Nanobody substitutions against a MobA-like NTP transferase domain-containing protein from Bacillaceae

Target sequence: MNDIGAIILAAGMSKRMGQPKQFLNLHGKPLFRHAVETAVHSGLRPVVVVGGEQTELLKEHTRDLPAIVIHNPNFAEGLSSSLKAGVKAIQDKVSATFIFLADQPFIPVMVVKRLRETYDMAKSKNIKIIRPRYASVPGHPVLFDAEIFPELLCIEGNQGAQQVIQQHLAELKYVDFDNPLWGADIDTPEEWQRYK

Starting nanobody (numbered sequentially, like the target): QVKLQQSGGGLVQPGGSLRLSCAASESISLSALLGWYRQAPGNQRELVATILSDGLTNYADSVKGRFTISRDNAKNTVYLQMNNLEPGDTAVYYCNLYSVGSVDDEYDYWGQGTQVTVSS

Predicted complex (target, then binder):
């Protein structure tokens, strides 16, 4: 199996402006949907969206996309539990997966294409993790080779994949992009107003 | 099982135009992604263009501005209009229909392929 999948982490409980952050409207769509559309148009298969408390709302907003929404019953335990749920759902279907965050809506398809091409050229050189940097700041989406999945399934706490990345620095390759907007999340009303 | 029947293609001079068509044997799901891929001899198959049911499209950088993907839901057909063709566009073009029910219910259908040759 040579397919590359995507996991969209959308189980967060953070609120902005009286609603969960991933559902804030940006250009007529909830924030998380922008990441899903990028993953779909990048040819990633399957695309899995991991939901928490608001999983049914995620399903409603993805019914017209070839993406699968799953519920993480342990979403309150933190980011690591949602990442594990996503990896468990996808691990037998793919040779690698990207991890996207639902609150980072500005990633263009060309970034995913560049990361994918870099992985294809570097996998024979024992590279197992590909990560973008936006104006020198490490960001998302991060690609993990399937050989890393067992370690992702064992993570704990709120750090998500950071612990695993730290343990594989020799097998990590960065890809640099100049545009800091591409890795931006939306955290404040001022940011939302600037981008809406 | 859905069948994808392709038509169009052929030989064209640089700068010319061609239109590819791909008709599905059944109604296309609201959630389906329709796309065009191409494969030149000795290369891997590459994504050219995609379109969602709401009309949102994406294009490979190499064809952006020259190719247009479109769909006709009444005819269950997807099209690729190829303008200003270059010798580097020479390939077999495949249409693709991708949809999901669950992680275990992926549906990935491919057309038979259509040769496009741009003579230099």

Every structure and binding outcome here was computed, and nothing was measured.

1. The first mutant was L33I/N58R/V100L. In the starting nanobody, L33 (CDR1) rested against target V40, N58 (CDR2) against target H41 and V109, and V100 (CDR3) against target P66, A67 and I68. It was predicted to be a far looser binder than the start, which remained the working design. No reliable pose emerged. The larger arginine and leucine may have crowded their sites, but neither could be singled out.

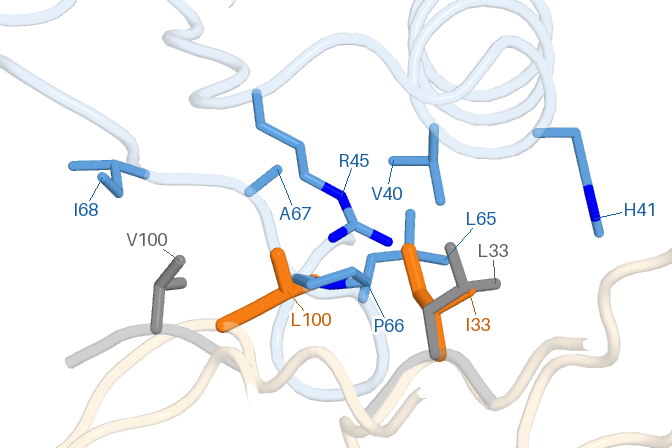
V100L and L33I overlaid on the earlier pose near target V40, P66 and I68, with old side chains gray, new ones orange and target residues blue. Throughout, dashed lines are the polar contacts of just the one model drawn; some don't hold up in repeat predictions, and the text doesn't count them.

2. V100G/D104E/E106R changed three CDR3 residues: V100 on target P66 to I68, D104 in a salt bridge with target K93, and E106 against target P46. The modelled interaction was strongly disfavoured. Glycine hardly reached the target, and neither E104 nor R106 held a contact. Removing a nonpolar side chain and placing a positive charge near target R45 and K93 may both have hurt.

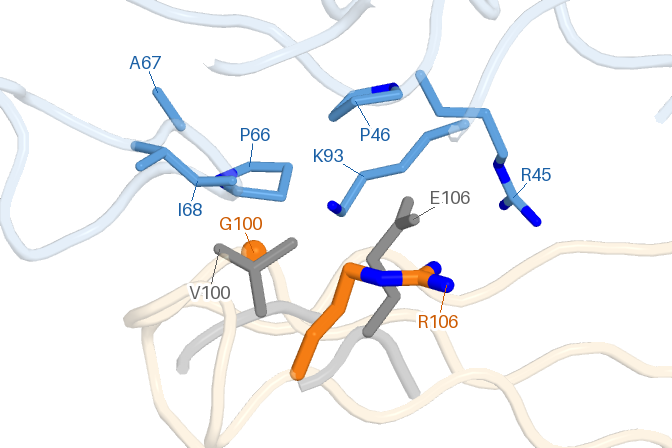
V100G and E106R with target R45, P46, P66, I68 and K93.

3. L33E/S53N/T57N replaced L33, on target V40, and two CDR2 residues, S53 and T57, which only grazed target D64 and H41 respectively. The result was a large loss of predicted affinity. E33 formed a salt bridge with target R45, but neither asparagine engaged, and binder T50 lost its hydrogen bond to target H41. The new ion pair apparently could not repay the disturbed contacts along the target helix.

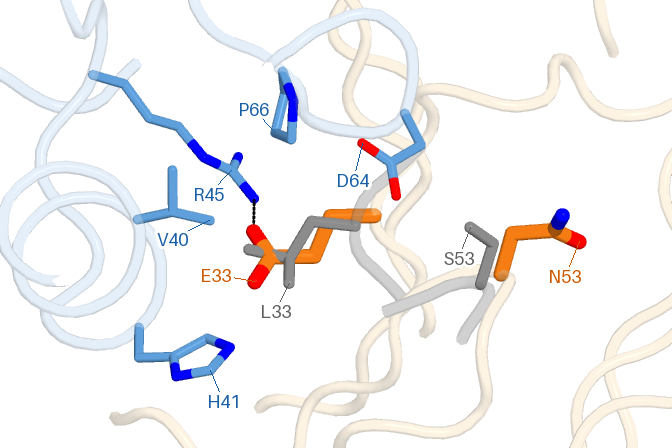
L33E and S53N with target V40, H41, R45 and D64.

4. L33I/T57Q again altered the residues lying on target V40 and brushing target H41. Computed binding was much lower. The nanobody shifted: I33 lay against target D64 and L65, binder L30 and S31 lost their contacts there, and Q57 found no stable partner. Isoleucine branches closer to the backbone than leucine and may have fitted poorly, although T57Q could also have contributed.

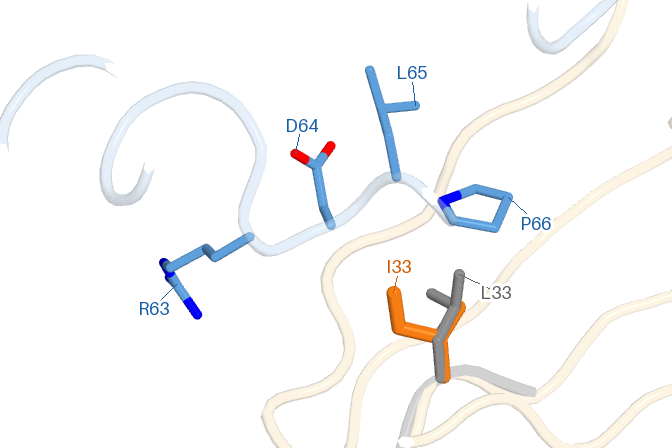
L33I with target R63 to P66, the old binder overlaid on the new pose.

5. In L52V/T57G/Y98E, the old L52 (CDR2) had contacted target H41 and L65, T57 had skimmed target H41, and Y98 (CDR3) had lain against target R45 and P66. This mutant was predicted to bind far more loosely than the working design. Its pose was too uncertain to interpret. All three side chains became smaller, so lost packing was a plausible cause.

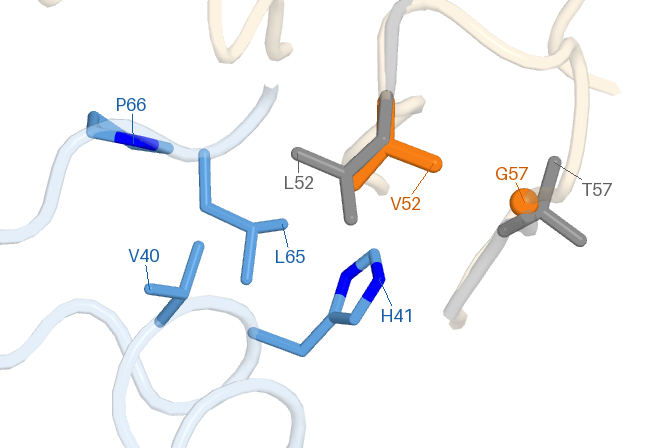
L52V and T57G overlaid on the earlier pose, with target V40, H41, L65 and P66.

6. S31H/N58H/N96S touched all three CDRs. S31 had sat against target D64 and L65, N58 against target H41 and V109, and N96 had hydrogen-bonded to target R45. The prediction strongly disfavoured the interaction and gave no dependable pose. The histidine rings may have been too bulky, or serine too short to reach the arginine.

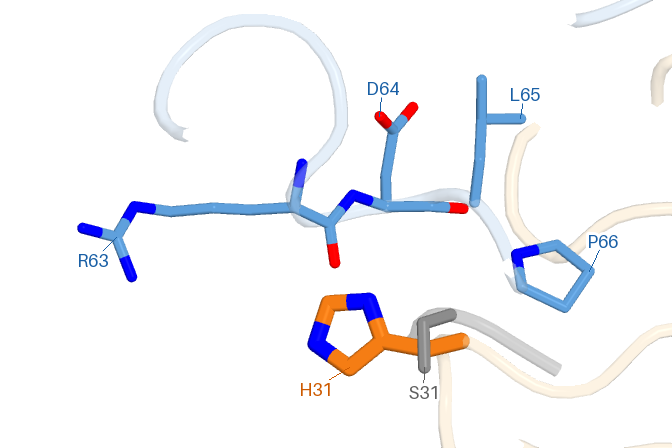
S31H with target R63, D64, L65 and P66.

7. D54L/L56I/Y98Q included D54 (CDR2), which formed a salt bridge with target R33 but also sat near the like charges of target E37 and D64. L56 had touched target E37, and Y98 target R45 and P66. Predicted affinity fell sharply, again without a trustworthy pose. Leucine may have suited those charged surroundings poorly, and glutamine lacked tyrosine's broad packing surface.

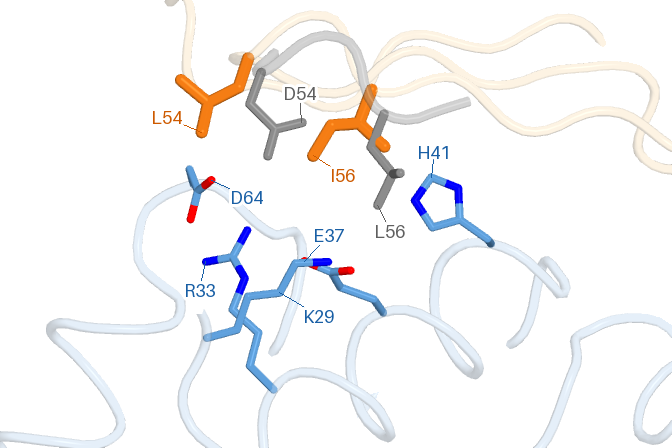
L56I and D54L with target K29, R33, E37, H41 and D64.

8. L30I/V100A changed L30 (CDR1), against target D64, and V100, against target P66 to I68. Computed binding was higher, and this became the working design. I30 kept the D64 contact, while A100 touched only target I68. The salt bridge to target K93 passed from binder D104 to E106, and binder L33 reached target P66. Alanine may have let CDR3 settle differently while retaining a contact that glycine had almost lost, though I30 could share the credit.

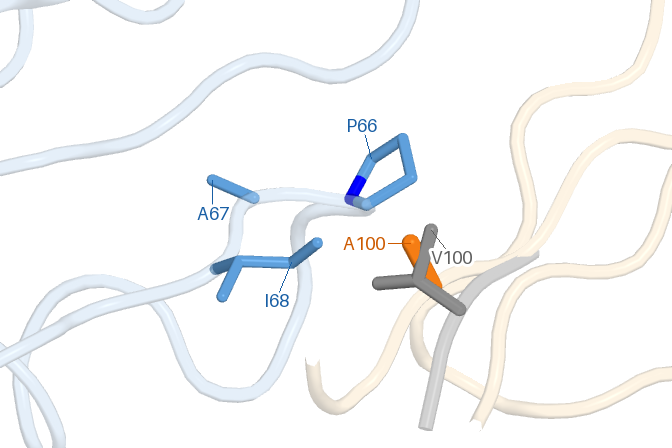
V100A with target P66, A67 and I68.

9. S31N/V103I/D105E came next. S31 lay on target D64 and L65, V103 (CDR3) touched target K93 and hydrogen-bonded to it through the backbone, and D105 had no lasting contact. The mutant was predicted to be a tighter binder and replaced the working design. I103 kept both K93 interactions and also reached target I68 and A89. N31 had the same partners as serine, and E105 stayed unengaged, so the extra nonpolar packing was the likeliest explanation.

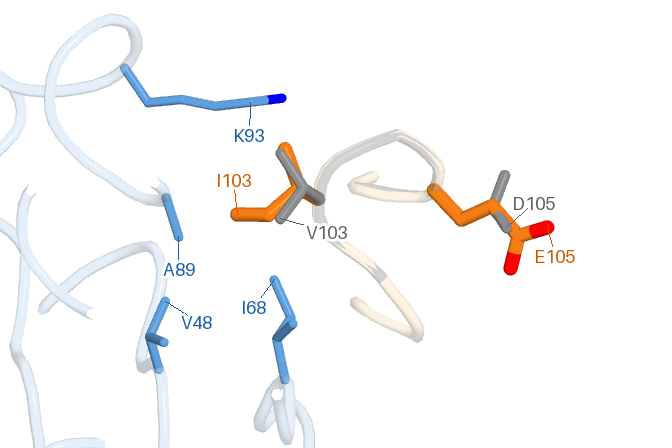
V103I and D105E with target V48, I68, A89 and K93.

10. L52E/L56K/Y98M replaced the residues lying on target H41 and L65, on E37, and on R45 and P66, respectively. The modelled interaction was heavily disfavoured. E52 hydrogen-bonded to target H41 but left L65, while M98 kept tyrosine's partners. K56 paired with target E37 but also approached the positive target K29, and binder D54 lost its salt bridge to target R33. Repulsion and lost hydrophobic contact may have outweighed the new polar bonds.

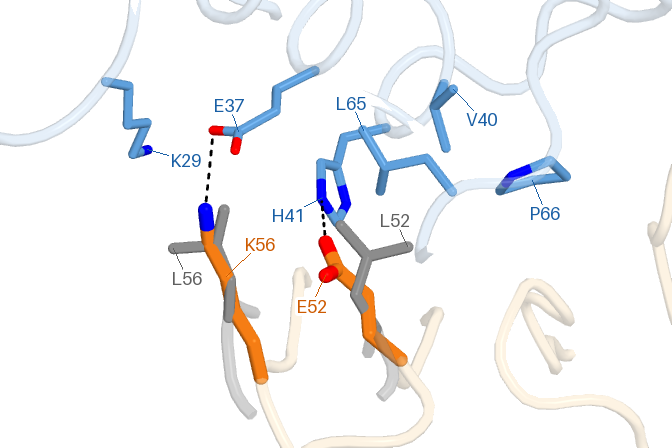
L52E and L56K with target K29, E37, H41 and L65.

11. I30L/S102Y restored the original leucine beside target D64 and enlarged S102 (CDR3), which had only brushed target I68. A large drop in predicted affinity followed. L30 still touched target D64, and Y102 made no consistent contact. The contacts did not explain a loss of this size.

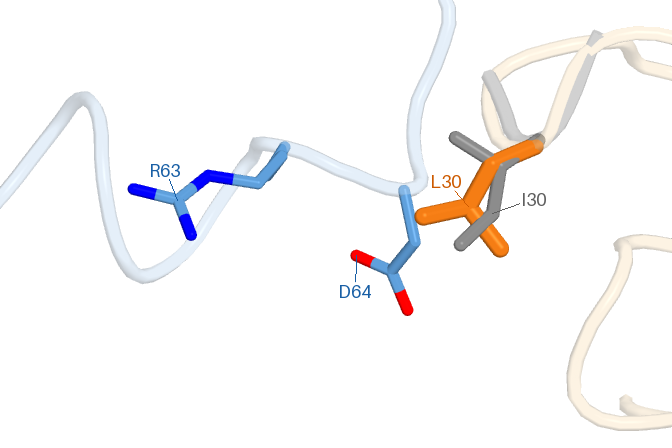
I30L with target R63 and D64.

12. N96L/D108S changed two CDR3 partners of target R45: N96 supplied a hydrogen bond and D108 a salt bridge. Computed binding was lower. Both new side chains scarcely reached the arginine. Leucine cannot hydrogen-bond through its side chain and serine is short and uncharged, so the loss probably reflected a less well satisfied R45.

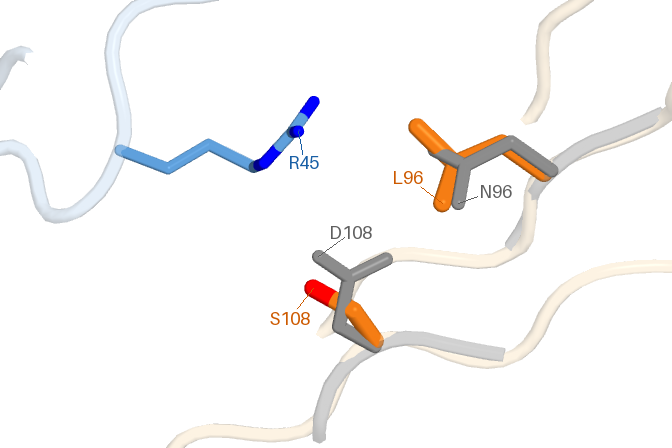
D108S and N96L with target R45.

13. In N31L/T50Y/I103S, the old N31 had contacted target D64 and L65, T50 (CDR2) had hydrogen-bonded to target H41, and I103 had covered target I68, A89 and K93. The mutant was predicted to be a much looser binder, and no convincing pose was found. Tyrosine may have been too large for threonine's place, and serine would have offered little of isoleucine's packing.

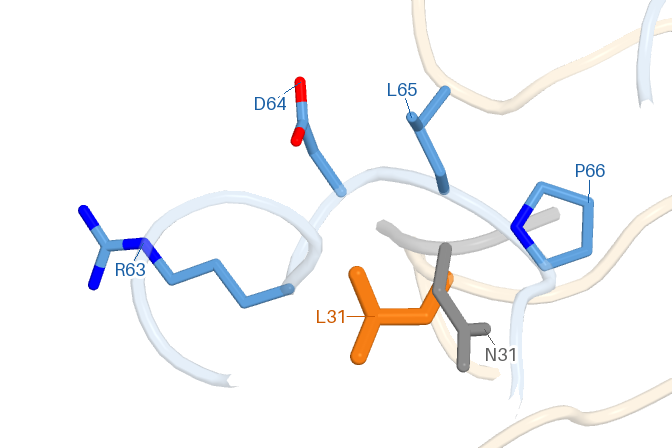
N31L with target R63, D64, L65 and P66.

14. I30L/N58S/N96K altered the contact with target D64, the packing against target H41 and V109, and a hydrogen bond to target R45, respectively. The interaction was disfavoured in the prediction. L30 kept its partner, but S58 no longer reached target V109. K96 put a positive charge beside target R45, which lost its hydrogen bond from framework Y37 and gained a salt bridge with binder E106. Repulsion at the arginine was a likely contributor.

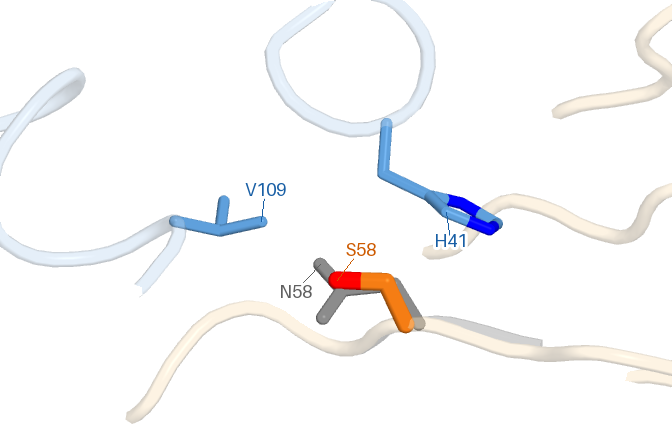
N58S with target H41 and V109.

15. N96I/Y98F removed polar groups from N96, bonded to target R45, and Y98, lying on target R45 and P66. Predicted affinity dropped steeply. F98 preserved the packing, but I96 hardly met the arginine. Framework L47 also left target S42, and binder I103 lost its backbone bond to target K93. Losing asparagine's hydrogen bond probably mattered, while the role of tyrosine's hydroxyl remained unresolved.

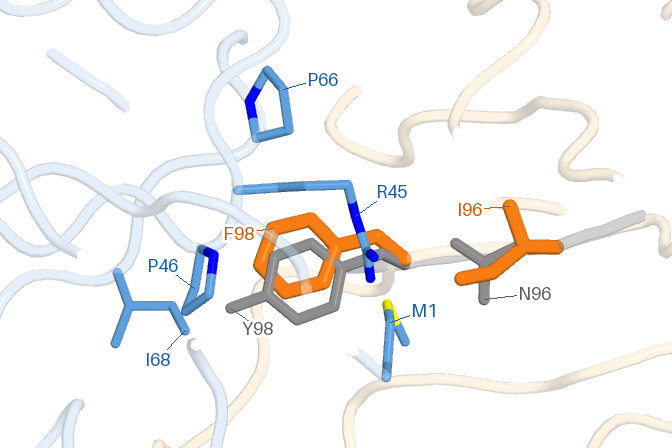
Y98F and N96I with target R45, P46, P66 and I68, the old binder overlaid on the new pose.

16. D54S/L56S/E106Q replaced D54, bridged to target R33 but close to acidic E37 and D64; L56, against target E37; and E106, on target P46 and bridged to K93. Computed binding was higher, making this the working design. S54 only grazed the target, S56 hydrogen-bonded to target E37 and H41, and Q106 stayed on P46. Binder D104 regained the salt bridge to target K93, while I103 lost its backbone bond there but reached P46. Less repulsion and serine's new hydrogen bonds plausibly outweighed the lost R33 pairing.

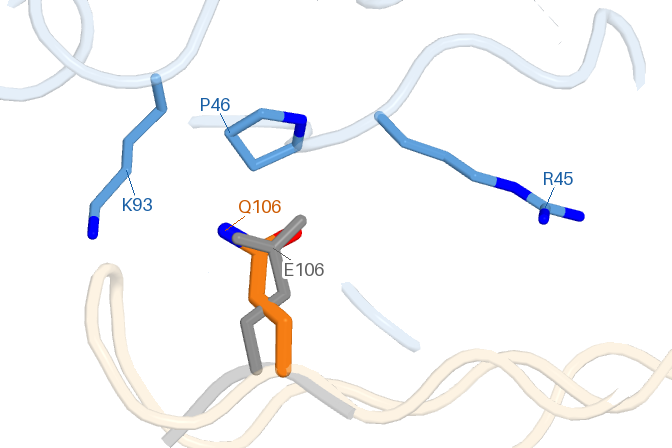
E106Q with target R45, P46 and K93.

17. I30T/N31S/Q106I changed I30 on target D64, N31 on target D64 and L65, and Q106 on target P46. It was predicted to bind about as tightly as the working design, which was kept. T30 nearly lost contact, S31 touched only target D64, and binder D104 lost its salt bridge. I106 added packing against target I68, which may have offset those losses.

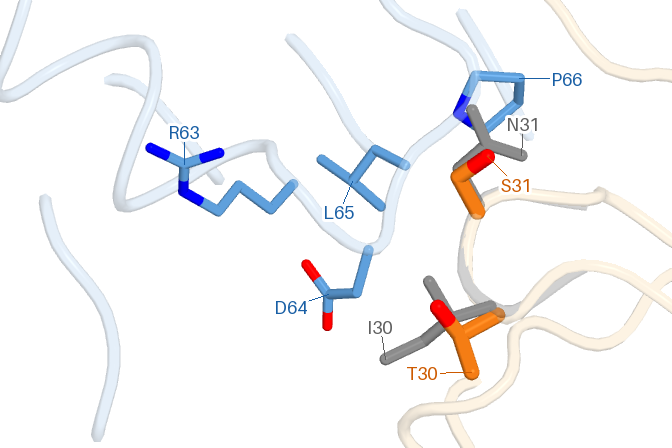
N31S and I30T with target R63, D64, L65 and P66.

The best design was mutant 16, which carried L30I/S31N/D54S/L56S/V100A/V103I/D105E/E106Q in total. It had a confidently modelled interface and was predicted to bind far better than the start.

Final sequence: QVKLQQSGGGLVQPGGSLRLSCAASESISINALLGWYRQAPGNQRELVATILSSGSTNYADSVKGRFTISRDNAKNTVYLQMNNLEPGDTAVYYCNLYSAGSIDEQYDYWGQGTQVTVSS

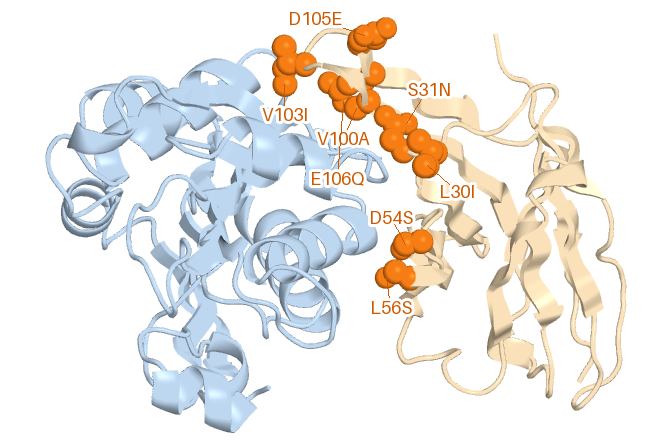
The final complex, with the target pale blue, the binder pale orange and side chains differing from the start as orange spheres.

Every mutant combined substitutions, so preferences at single positions remained inferences. The predictions favoured surrounding target R45 with hydrogen bonds from binder Y37 and N96, a salt bridge from D108 and packing from Y98. Every mutant that changed N96 or Y98 fared worse.

Along the target helix bearing E37, V40 and H41, they favoured leucines at binder 33 and 52, the polar T50 and N58, and small neutral hydroxyl side chains at 54 and 56. At target D64 and L65, binder I30 and N31 served well, although smaller residues were tolerated alongside Q106I. In CDR3, the favoured arrangement was a small A100 against target I68, a hydrophobic I103 against target P46, A89 and K93, an acidic D104 for K93, and a neutral residue at 106 on P46.

The predictions argued against positive charge near target R45 or K29, bulky replacements at binder 50 or 58, and trading the leucines at 33 or 52 for charged residues, even when a new polar bond formed.